The target is a thioredoxin-like protein from Haliotis.

Target sequence: MQMLTTKAGFDQALASSAGLVVVFFTADWSGPCRMMKPEAELMATKYSNVAFFMVNVDENSDTAEKCKIEGLPTFKFYKNGTEVDSLVGASGAGFEDKITHNQ

Starting nanobody (both chains numbered sequentially): QVQLQESGGGLVQPGGSLRLSCAASGRTSGILSMSWFRQAPGKEREFVAVAFWRSRLAFYADSVQGRFTVSRDDAKNTVYLQMNSLKPEDTAVYYCAILLKISPDRREYYWGQGTQVTVSA

This is the structural model for those sequences.
Amino acid sequence: MQMLTTKAGFDQALASSAGLVVVFFTADWSGPCRMMKPEAELMATKYSNVAFFMVNVDENSDTAEKCKIEGLPTFKFYKNGTEVDSLVGASGAGFEDKITHNQ
Amino acid sequence: QVQLQESGGGLVQPGGSLRLSCAASGRTSGILSMSWFRQAPGKEREFVAVAFWRSRLAFYADSVQGRFTVSRDDAKNTVYLQMNSLKPEDTAVYYCAILLKISPDRREYYWGQGTQVTVSA
């Protein structure tokens, strides 16, 4: 999965994607994020029509603030540049359910 | 290069409050975040709270959410940790950490020496 390191890169990723976009907001100090990273990578392989990205909140905190991230991990789901769903917390089954529902 | 000085630790009764401070001096260009970690005897160091330099966000460990508040003073390169409703389980050495962007490809944590917080029943 590609790491989005700037607000401009985040905006470009949303603008250039035609289908569902999933953004995983993460940090190295978060145990729950470390648990979810392999699951997110599996989903990126399984759902090849879905664009998957990461934002590290330490390196791209302005993006995290503008997306109103209040806890980690958070997954935000976008279509046509607009948020359509979100998931807070480390839930692999919940994550996959959100992917399939929003495809 | 960068030096961190924690202060404000001490002995407090359960339910009490303390305010920790961490001042950064020396080379402070490129700050990404300032954080608090803690280590109780016989345990691994654990994350407590983080404040970011380029946003107003703060994140907290679940065990302290709602009781601790991190804040910063940009002019003094200082971060604070307000600890309320303290419990014996909060007893630990509290460390301040700063994440600096050293070069476009490199970030490093620098650590303070720690300040002891003891919550005695």
């Amino acid at each position: 999965m590609q790491m989005l390191t700037t607000k401009a890169g985040f905006d470009q990723a949303l603008a250039s994607s035609a289908g569902l976009v999933v953004v995983f907001f993460t940090a190295d100090w978060s145990g729950p994020c470390r648990m979810m990273k392999p699951e997110a990578e599996l989903m990126a392989t399984k759902y090849s029509n879905v664009a998957f990205f990461m934002v590290n909140v330490d390196e791209n905190s302005d993006t995290a603030e503008k997306c109103k991230i209040e806890g980690l991990p958070t997954f935000k789901f976008y279509k046509n540049g607009t948020e359509v769903d979100s998931l807070v917390g480390a839930s692999g089954a919940g994550f996959e359910d959100k992917i399939t529902h929003n495809q | 290069q960068v030096q961190l000085q924690e202060s404000g630790g001490g002995l407090v009764q359960p339910g009490g409050s303390l305010r920790l401070s961490c001042a950064a001096s020396g080379r402070t260009s490129g700050i990404l975040s300032m954080s608090w970690f803690r280590q109780a005897p016989g345990k691994e160091r654990e994350f407590v709270a983080v404040a970011f330099w380029r946003s107003r966000l703060a994140f907290y460990a679940d065990s302290v959410q709602g009781r601790f508040t991190v804040s910063r003073d940009d002019a003094k390169n200082t971060v604070y940790l307000q600890m309320n409703s303290l419990k014996p389980e909060d007893t630990a050495v509290y460390y301040c950490a700063i994440l600096l962007k050293i070069s476009p490809d490199r970030r490093e944590y620098y650590w303070g020496q720690g300040t002891q917080v003891t919550v005695s029943a």

All structures and binding outcomes here are computed predictions, based on a model's assessment of the interface rather than on measurements.

## Variant 1: S55T

S55T, in CDR2, had a negative predicted effect relative to the starting design. Threonine adds a methyl group, and it rested against the target's Ser61 and Glu65 just as serine had. Elsewhere, the binder's Ser33 lost its hydrogen bond to target Asp58, which may account for the decline.

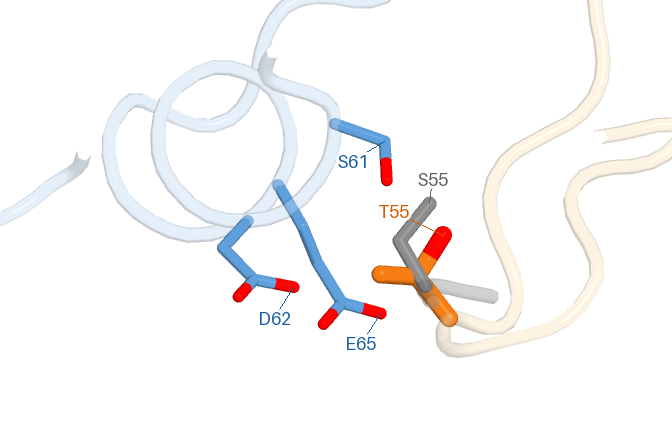
S55T beside target Ser61, Asp62 and Glu65, with the old side chain gray, the new one orange and target residues blue. These views use one predicted model apiece and draw its polar contacts as dashes; only those that persist from model to model count as bonds in the text.

## Variant 2: S33D, R107K, Y109F

Combining S33D in CDR1 with R107K and Y109F in CDR3 was negative for predicted binding. The model could not place this variant reliably. Ser33 had hydrogen-bonded to target Asp58, Arg107 had formed a salt bridge with target Glu59, and Tyr109 had only grazed the surface. Repulsion between the new aspartate and Asp58 is a plausible but unisolated cause.

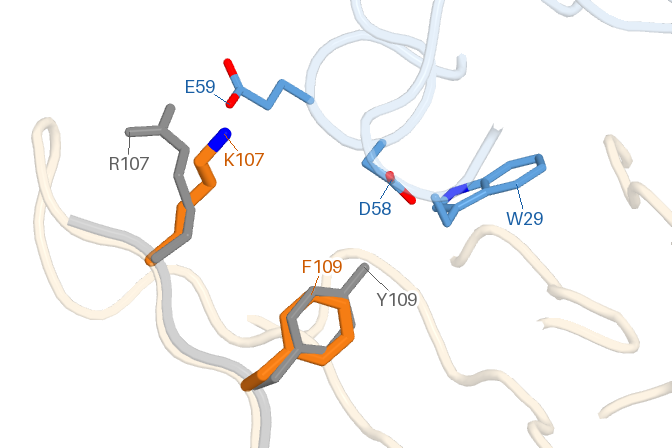
R107K and Y109F, overlaid on the earlier pose, near target Trp29, Asp58 and Glu59.

## Variant 3: R56G

The predicted effect of R56G in CDR2 was negative. Arg56 had hydrogen-bonded to target Glu65 through its backbone, and with glycine the binding mode became uncertain. Glycine retains those backbone atoms, so its flexibility may have unsettled the loop.

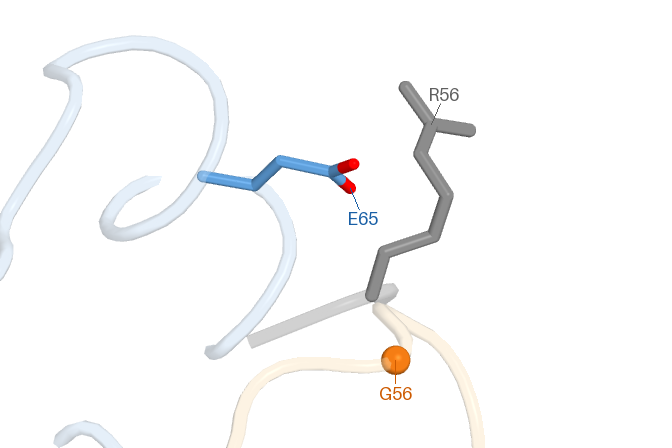
R56G next to target Glu65.

## Variant 4: W53A, S55T, K101R

W53A and S55T in CDR2, with K101R in CDR3, had a positive predicted effect, and all three were carried forward as the current lead. Position 53 made no stable contact before or after, and Thr55 kept serine's contacts with target Ser61 and Glu65. Arg101 brushed target Glu59, which lysine had not steadily reached, while the binder's Arg107 gained a salt bridge to target Asp28.

Better charge pairing may explain the gain. S55T had been unfavorable alone, but no single mutation can be credited.

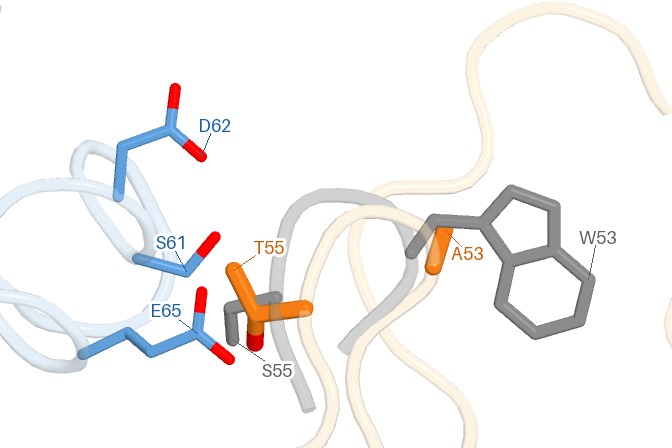
S55T and W53A with target Ser61, Asp62 and Glu65.

## Variant 5: L57Y, F59D, Y109V

With L57Y and F59D in CDR2 and Y109V in CDR3, the predicted effect was strongly negative. No dependable arrangement of the complex emerged. Leu57 had lain against the target helix at Ala64 and Glu65, while Phe59 had nestled among target Trp29, Val57 and the loop from Ile69 to Gly71. Putting a charge into that largely nonpolar site was probably costly, though the other mutations may have contributed.

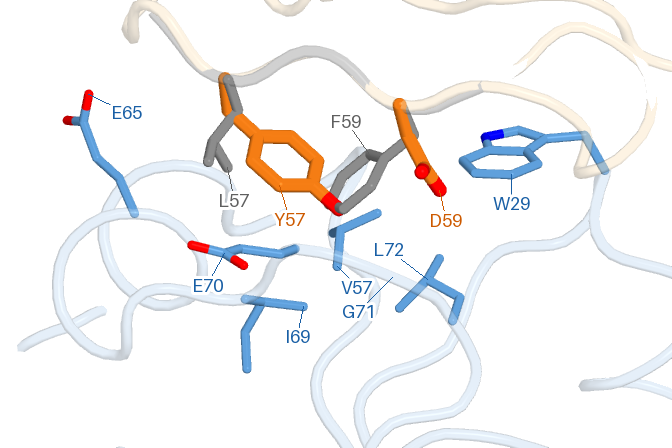
F59D and L57Y, overlaid on the earlier pose, with target Trp29, Val57, Glu65 and Ile69 to Leu72.

## Variant 6: T55S, L57I, L99W

T55S and L57I in CDR2, plus L99W in CDR3, proved strongly negative in the prediction. Thr55 and Leu57 had leaned on the target helix and Leu99 on target Asp58, but the variant's position was unresolved. The first two changes are conservative, so crowding by the bulky tryptophan is a reasonable guess.

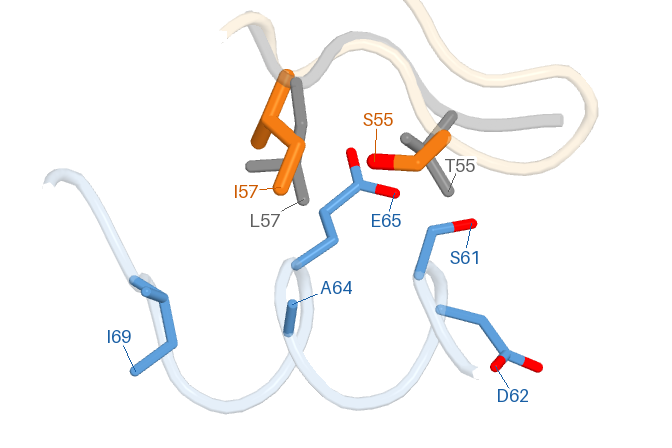
L57I and T55S near target Ser61, Asp62, Ala64, Glu65 and Ile69.

## Variant 7: S33Q, F59W, R107K

A large negative effect was predicted for S33Q, F59W and R107K together. The model no longer settled on a binding mode. The mutations enlarged both Ser33, at the edge of target Asp58, and Phe59, beside target Trp29, while replacing the arginine that bridged target Asp28 and Glu59. Their separate costs could not be told apart.

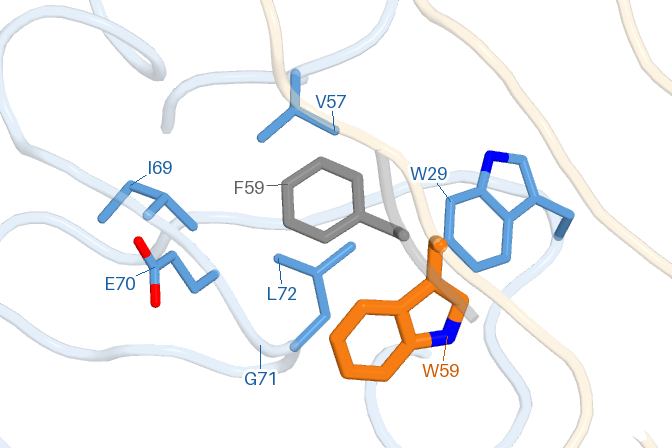
F59W among target Trp29, Val57 and Ile69 to Leu72.

## Variant 8: F52Y

For F52Y in CDR2, the predicted effect was positive, making this variant the current lead. Tyrosine kept phenylalanine's packing against target Val57, Asp58 and Ser61, and added a hydrogen bond to Asp58. A hydroxyl suits a ring lying beside a carboxylate, and the new bond apparently outweighed the lost contact between binder Leu57 and target Glu65.

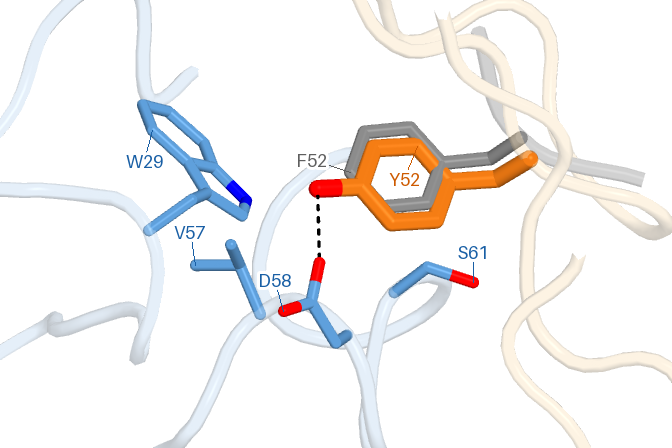
F52Y with target Trp29, Val57, Asp58 and Ser61.

## Variant 9: R56Y

R56Y was essentially neutral for predicted binding and was not kept. The backbone hydrogen bond to target Glu65 survived, and binder Tyr52 gained one to target Trp29 without evident benefit. Taken with the glycine result, this suggests that position 56 needs a well-supported backbone more than a positive charge.

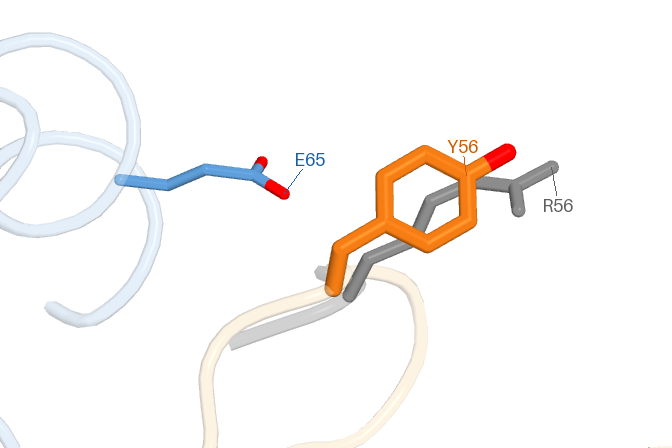
R56Y next to target Glu65.

## Variant 10: T55Q, L57M, F59A

The CDR2 mutations T55Q, L57M and F59A had a strongly negative predicted effect. The complex could not be modelled with confidence. Thr55 had touched target Ser61, Asp62 and Glu65, and Leu57 had touched target Ala64. Removing the Phe59 ring, with its broad contact from target Trp29 to Leu72, is the likeliest cause, though it was not tested separately.

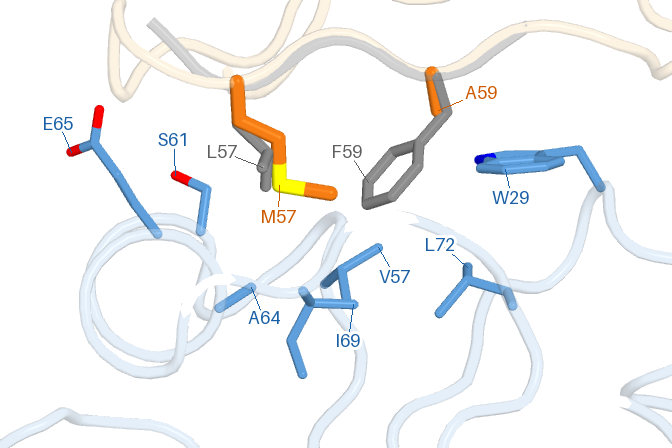
F59A and L57M, overlaid on the earlier pose, with target Trp29, Val57, Ser61, Ala64, Glu65, Ile69 and Leu72.

## Variant 11: L57I

On its own, L57I made no appreciable difference to predicted binding, so leucine stayed. Isoleucine kept the contact with target Ala64 and also reached Ser61 and Glu65. Either aliphatic side chain seems to suit this helix face, which points toward the other mutations in variant 6.

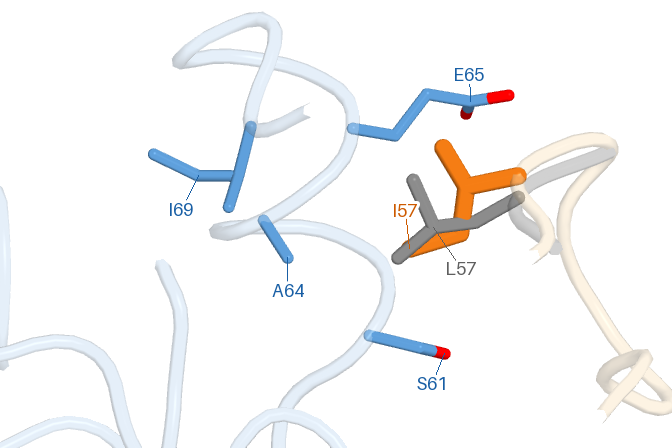
L57I beside target Ser61, Ala64, Glu65 and Ile69.

## Variant 12: F59W

Tested alone, F59W was predicted to have a negative effect. Tryptophan still met target Trp29 and the loop from Ile69 to Leu72, but lost phenylalanine's contact with target Val57. The larger ring may not seat as well in this site.

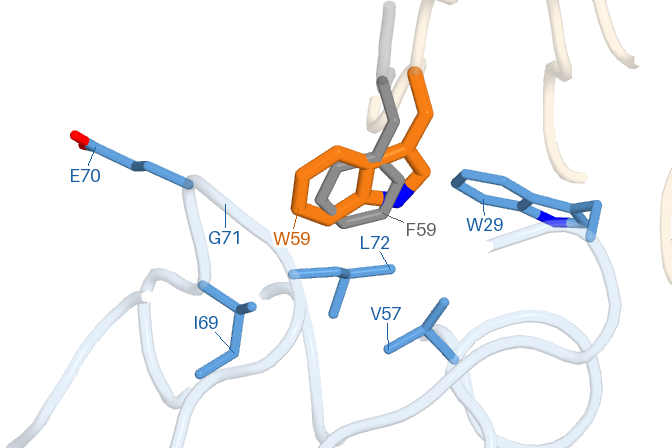
F59W against target Trp29, Val57 and Ile69 to Leu72.

## Variant 13: R54K, L100I, R107K

R54K in CDR2, with L100I and R107K in CDR3, came out about neutral in the prediction, and the current lead stood. Position 54 shifted its glancing contact from target Asp62 to Ser61, and position 100 still made no stable contact. Lys107 preserved the salt bridges to target Asp28 and Glu59, so lysine could stand in for arginine in this setting.

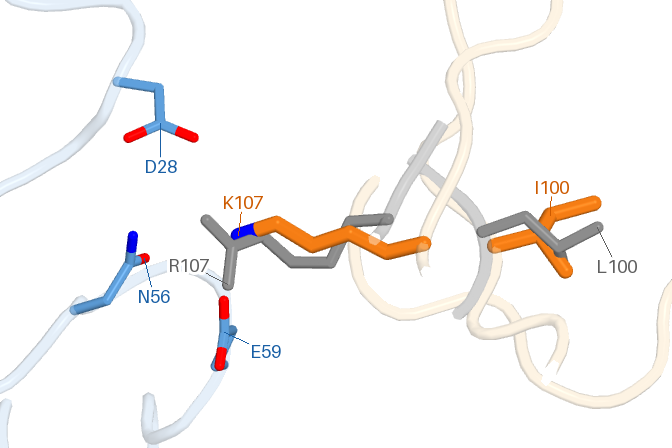
R107K and L100I with target Asp28, Asn56 and Glu59.

## Variant 14: L32Y, R101G, R107K

When L32Y in CDR1 accompanied R101G and R107K, the predicted effect was strongly negative. Tyr32 only skimmed target Asp58 and Glu59. Gly101 gave up the salt bridge to Glu59 that Arg101 made in the current lead, Lys107 touched Glu59 but formed no salt bridges, and binder Leu99 came away from Asp58. Since R107K had been tolerated in variant 13, the other mutations, alone or combined with it, probably disrupted this charge network.

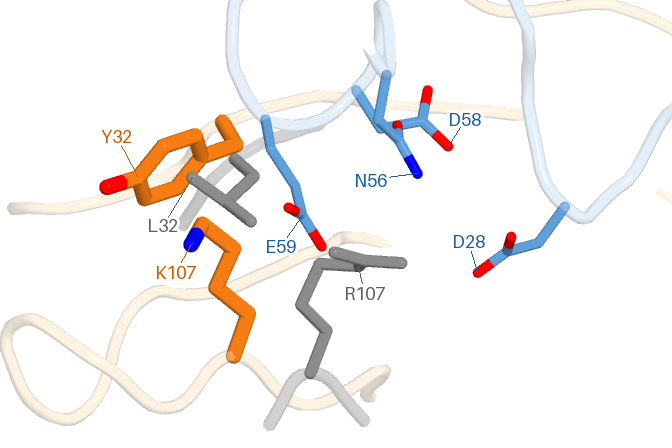
R107K and L32Y near target Asp28, Asn56, Asp58 and Glu59.

## Variant 15: L99A

L99A in CDR3 produced a large negative effect on predicted binding. Leucine had pressed against target Asp58, whereas alanine made no lasting contact. Although Asp58 is charged, nonpolar bulk beside it seems important, perhaps to fill the interface or support the CDR3 loop.

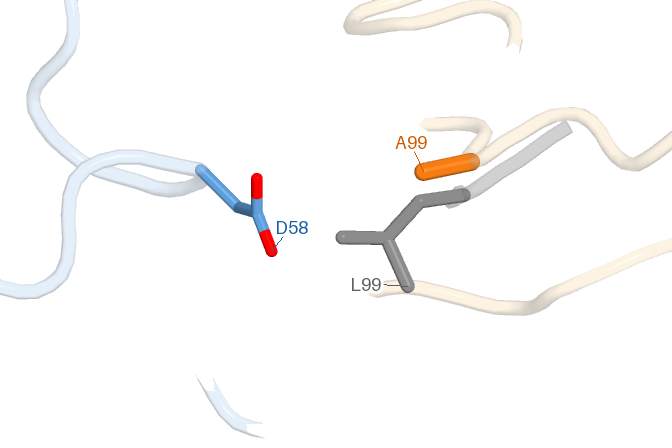
L99A beside target Asp58.

## Variant 16: F59P

The prediction for F59P was strongly negative. Phenylalanine's contacts with target Trp29, Val57 and Ile69 to Leu72 gave way to an ill-defined complex. Proline lacks the aromatic ring and constrains the backbone, and either could be responsible.

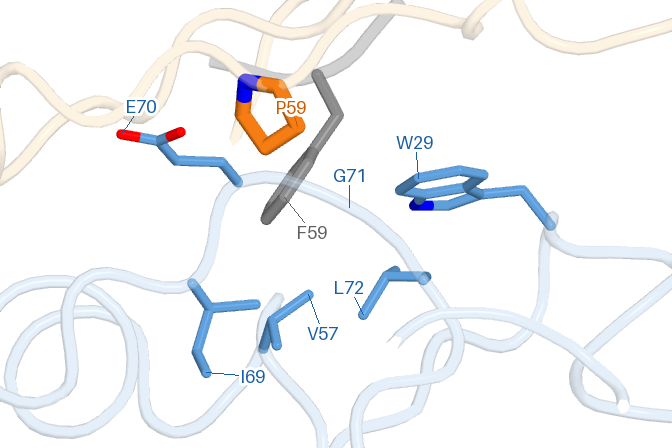
F59P with target Trp29, Val57 and Ile69 to Leu72.

## Variant 17: T55N, L99H, R101K

Together, T55N, L99H and R101K had a markedly negative predicted effect. Asn55 replaced packing on target Ser61 and Asp62 with hydrogen bonds, but His99 made only faint contact with target Asp58 and Glu59. Lys101 lost the salt bridge to Glu59, and binder Arg107 lost its bridge to target Asp28. The CDR3 losses probably outweighed the new hydrogen bonds.

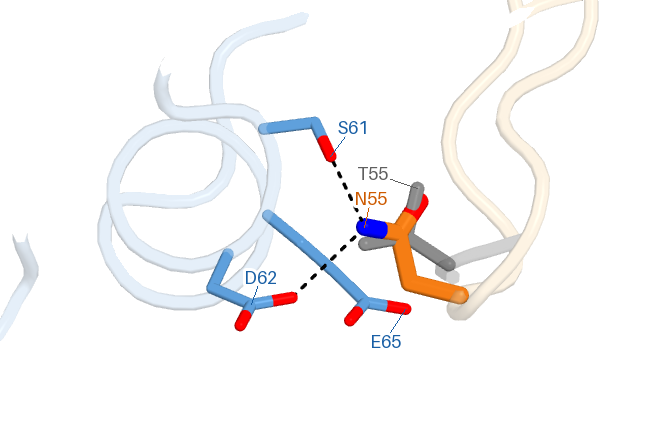
T55N beside target Ser61, Asp62 and Glu65.

## Variant 18: Y52Q

Y52Q had a negative effect on predicted binding. Glutamine hydrogen-bonded to target Asp58 and the backbone of Val57 and still touched Ser61, but lost the ring's packing on Val57 and Asp58. Binder Ser33 and Leu57 gained contacts, while Arg56 lost its bond to target Glu65 and Phe59 its contact with target Gly71. Hydrogen bonding alone apparently could not replace the ring.

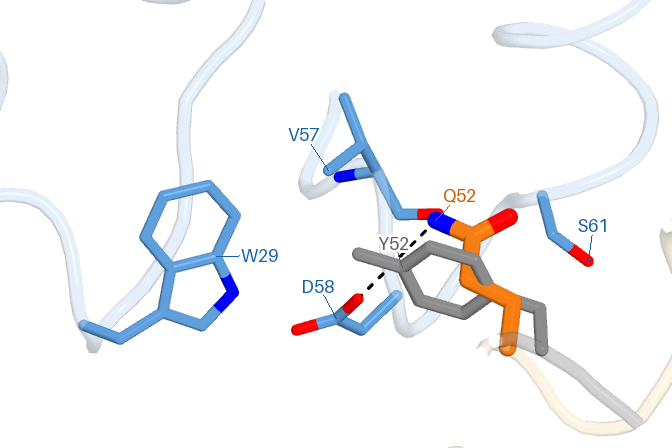
Y52Q with target Trp29, Val57, Asp58 and Ser61.

## What the predictions favor

The best design was variant 8, carrying F52Y, W53A, S55T and K101R. Its modelled interface was confident, and its predicted binding was far better than that of the starting design.

Final nanobody: QVQLQESGGGLVQPGGSLRLSCAASGRTSGILSMSWFRQAPGKEREFVAVAYARTRLAFYADSVQGRFTVSRDDAKNTVYLQMNSLKPEDTAVYYCAILLRISPDRREYYWGQGTQVTVSA

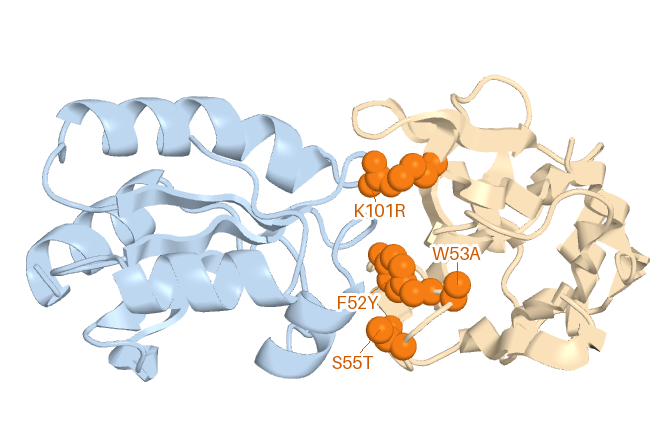
The final complex, with the target pale blue, the binder pale orange and side chains that differ from the start as orange spheres.

The predictions favor a binder that covers the target's Trp29, here with framework Phe47 and CDR2 Val50 and Phe59. Phenylalanine suited binder position 59 best, reaching target Val57 and the loop from Ile69 to Leu72. Around target Asp58, they favor tyrosine at binder position 52, supplying both a ring and a hydrogen bond, and leucine at 99.

The target's acidic Asp28 and Glu59 are best met by positive side chains: arginine at binder position 101, and arginine or, in some settings, lysine at 107. Along the target helix, the modelled interface uses a small polar residue at 55, a backbone hydrogen bond from 56 to Glu65, and leucine or isoleucine at 57.

The predictions argue against replacing Phe59, shrinking Leu99, putting glycine at 56, or trading packing and salt bridges for extra hydrogen bonds.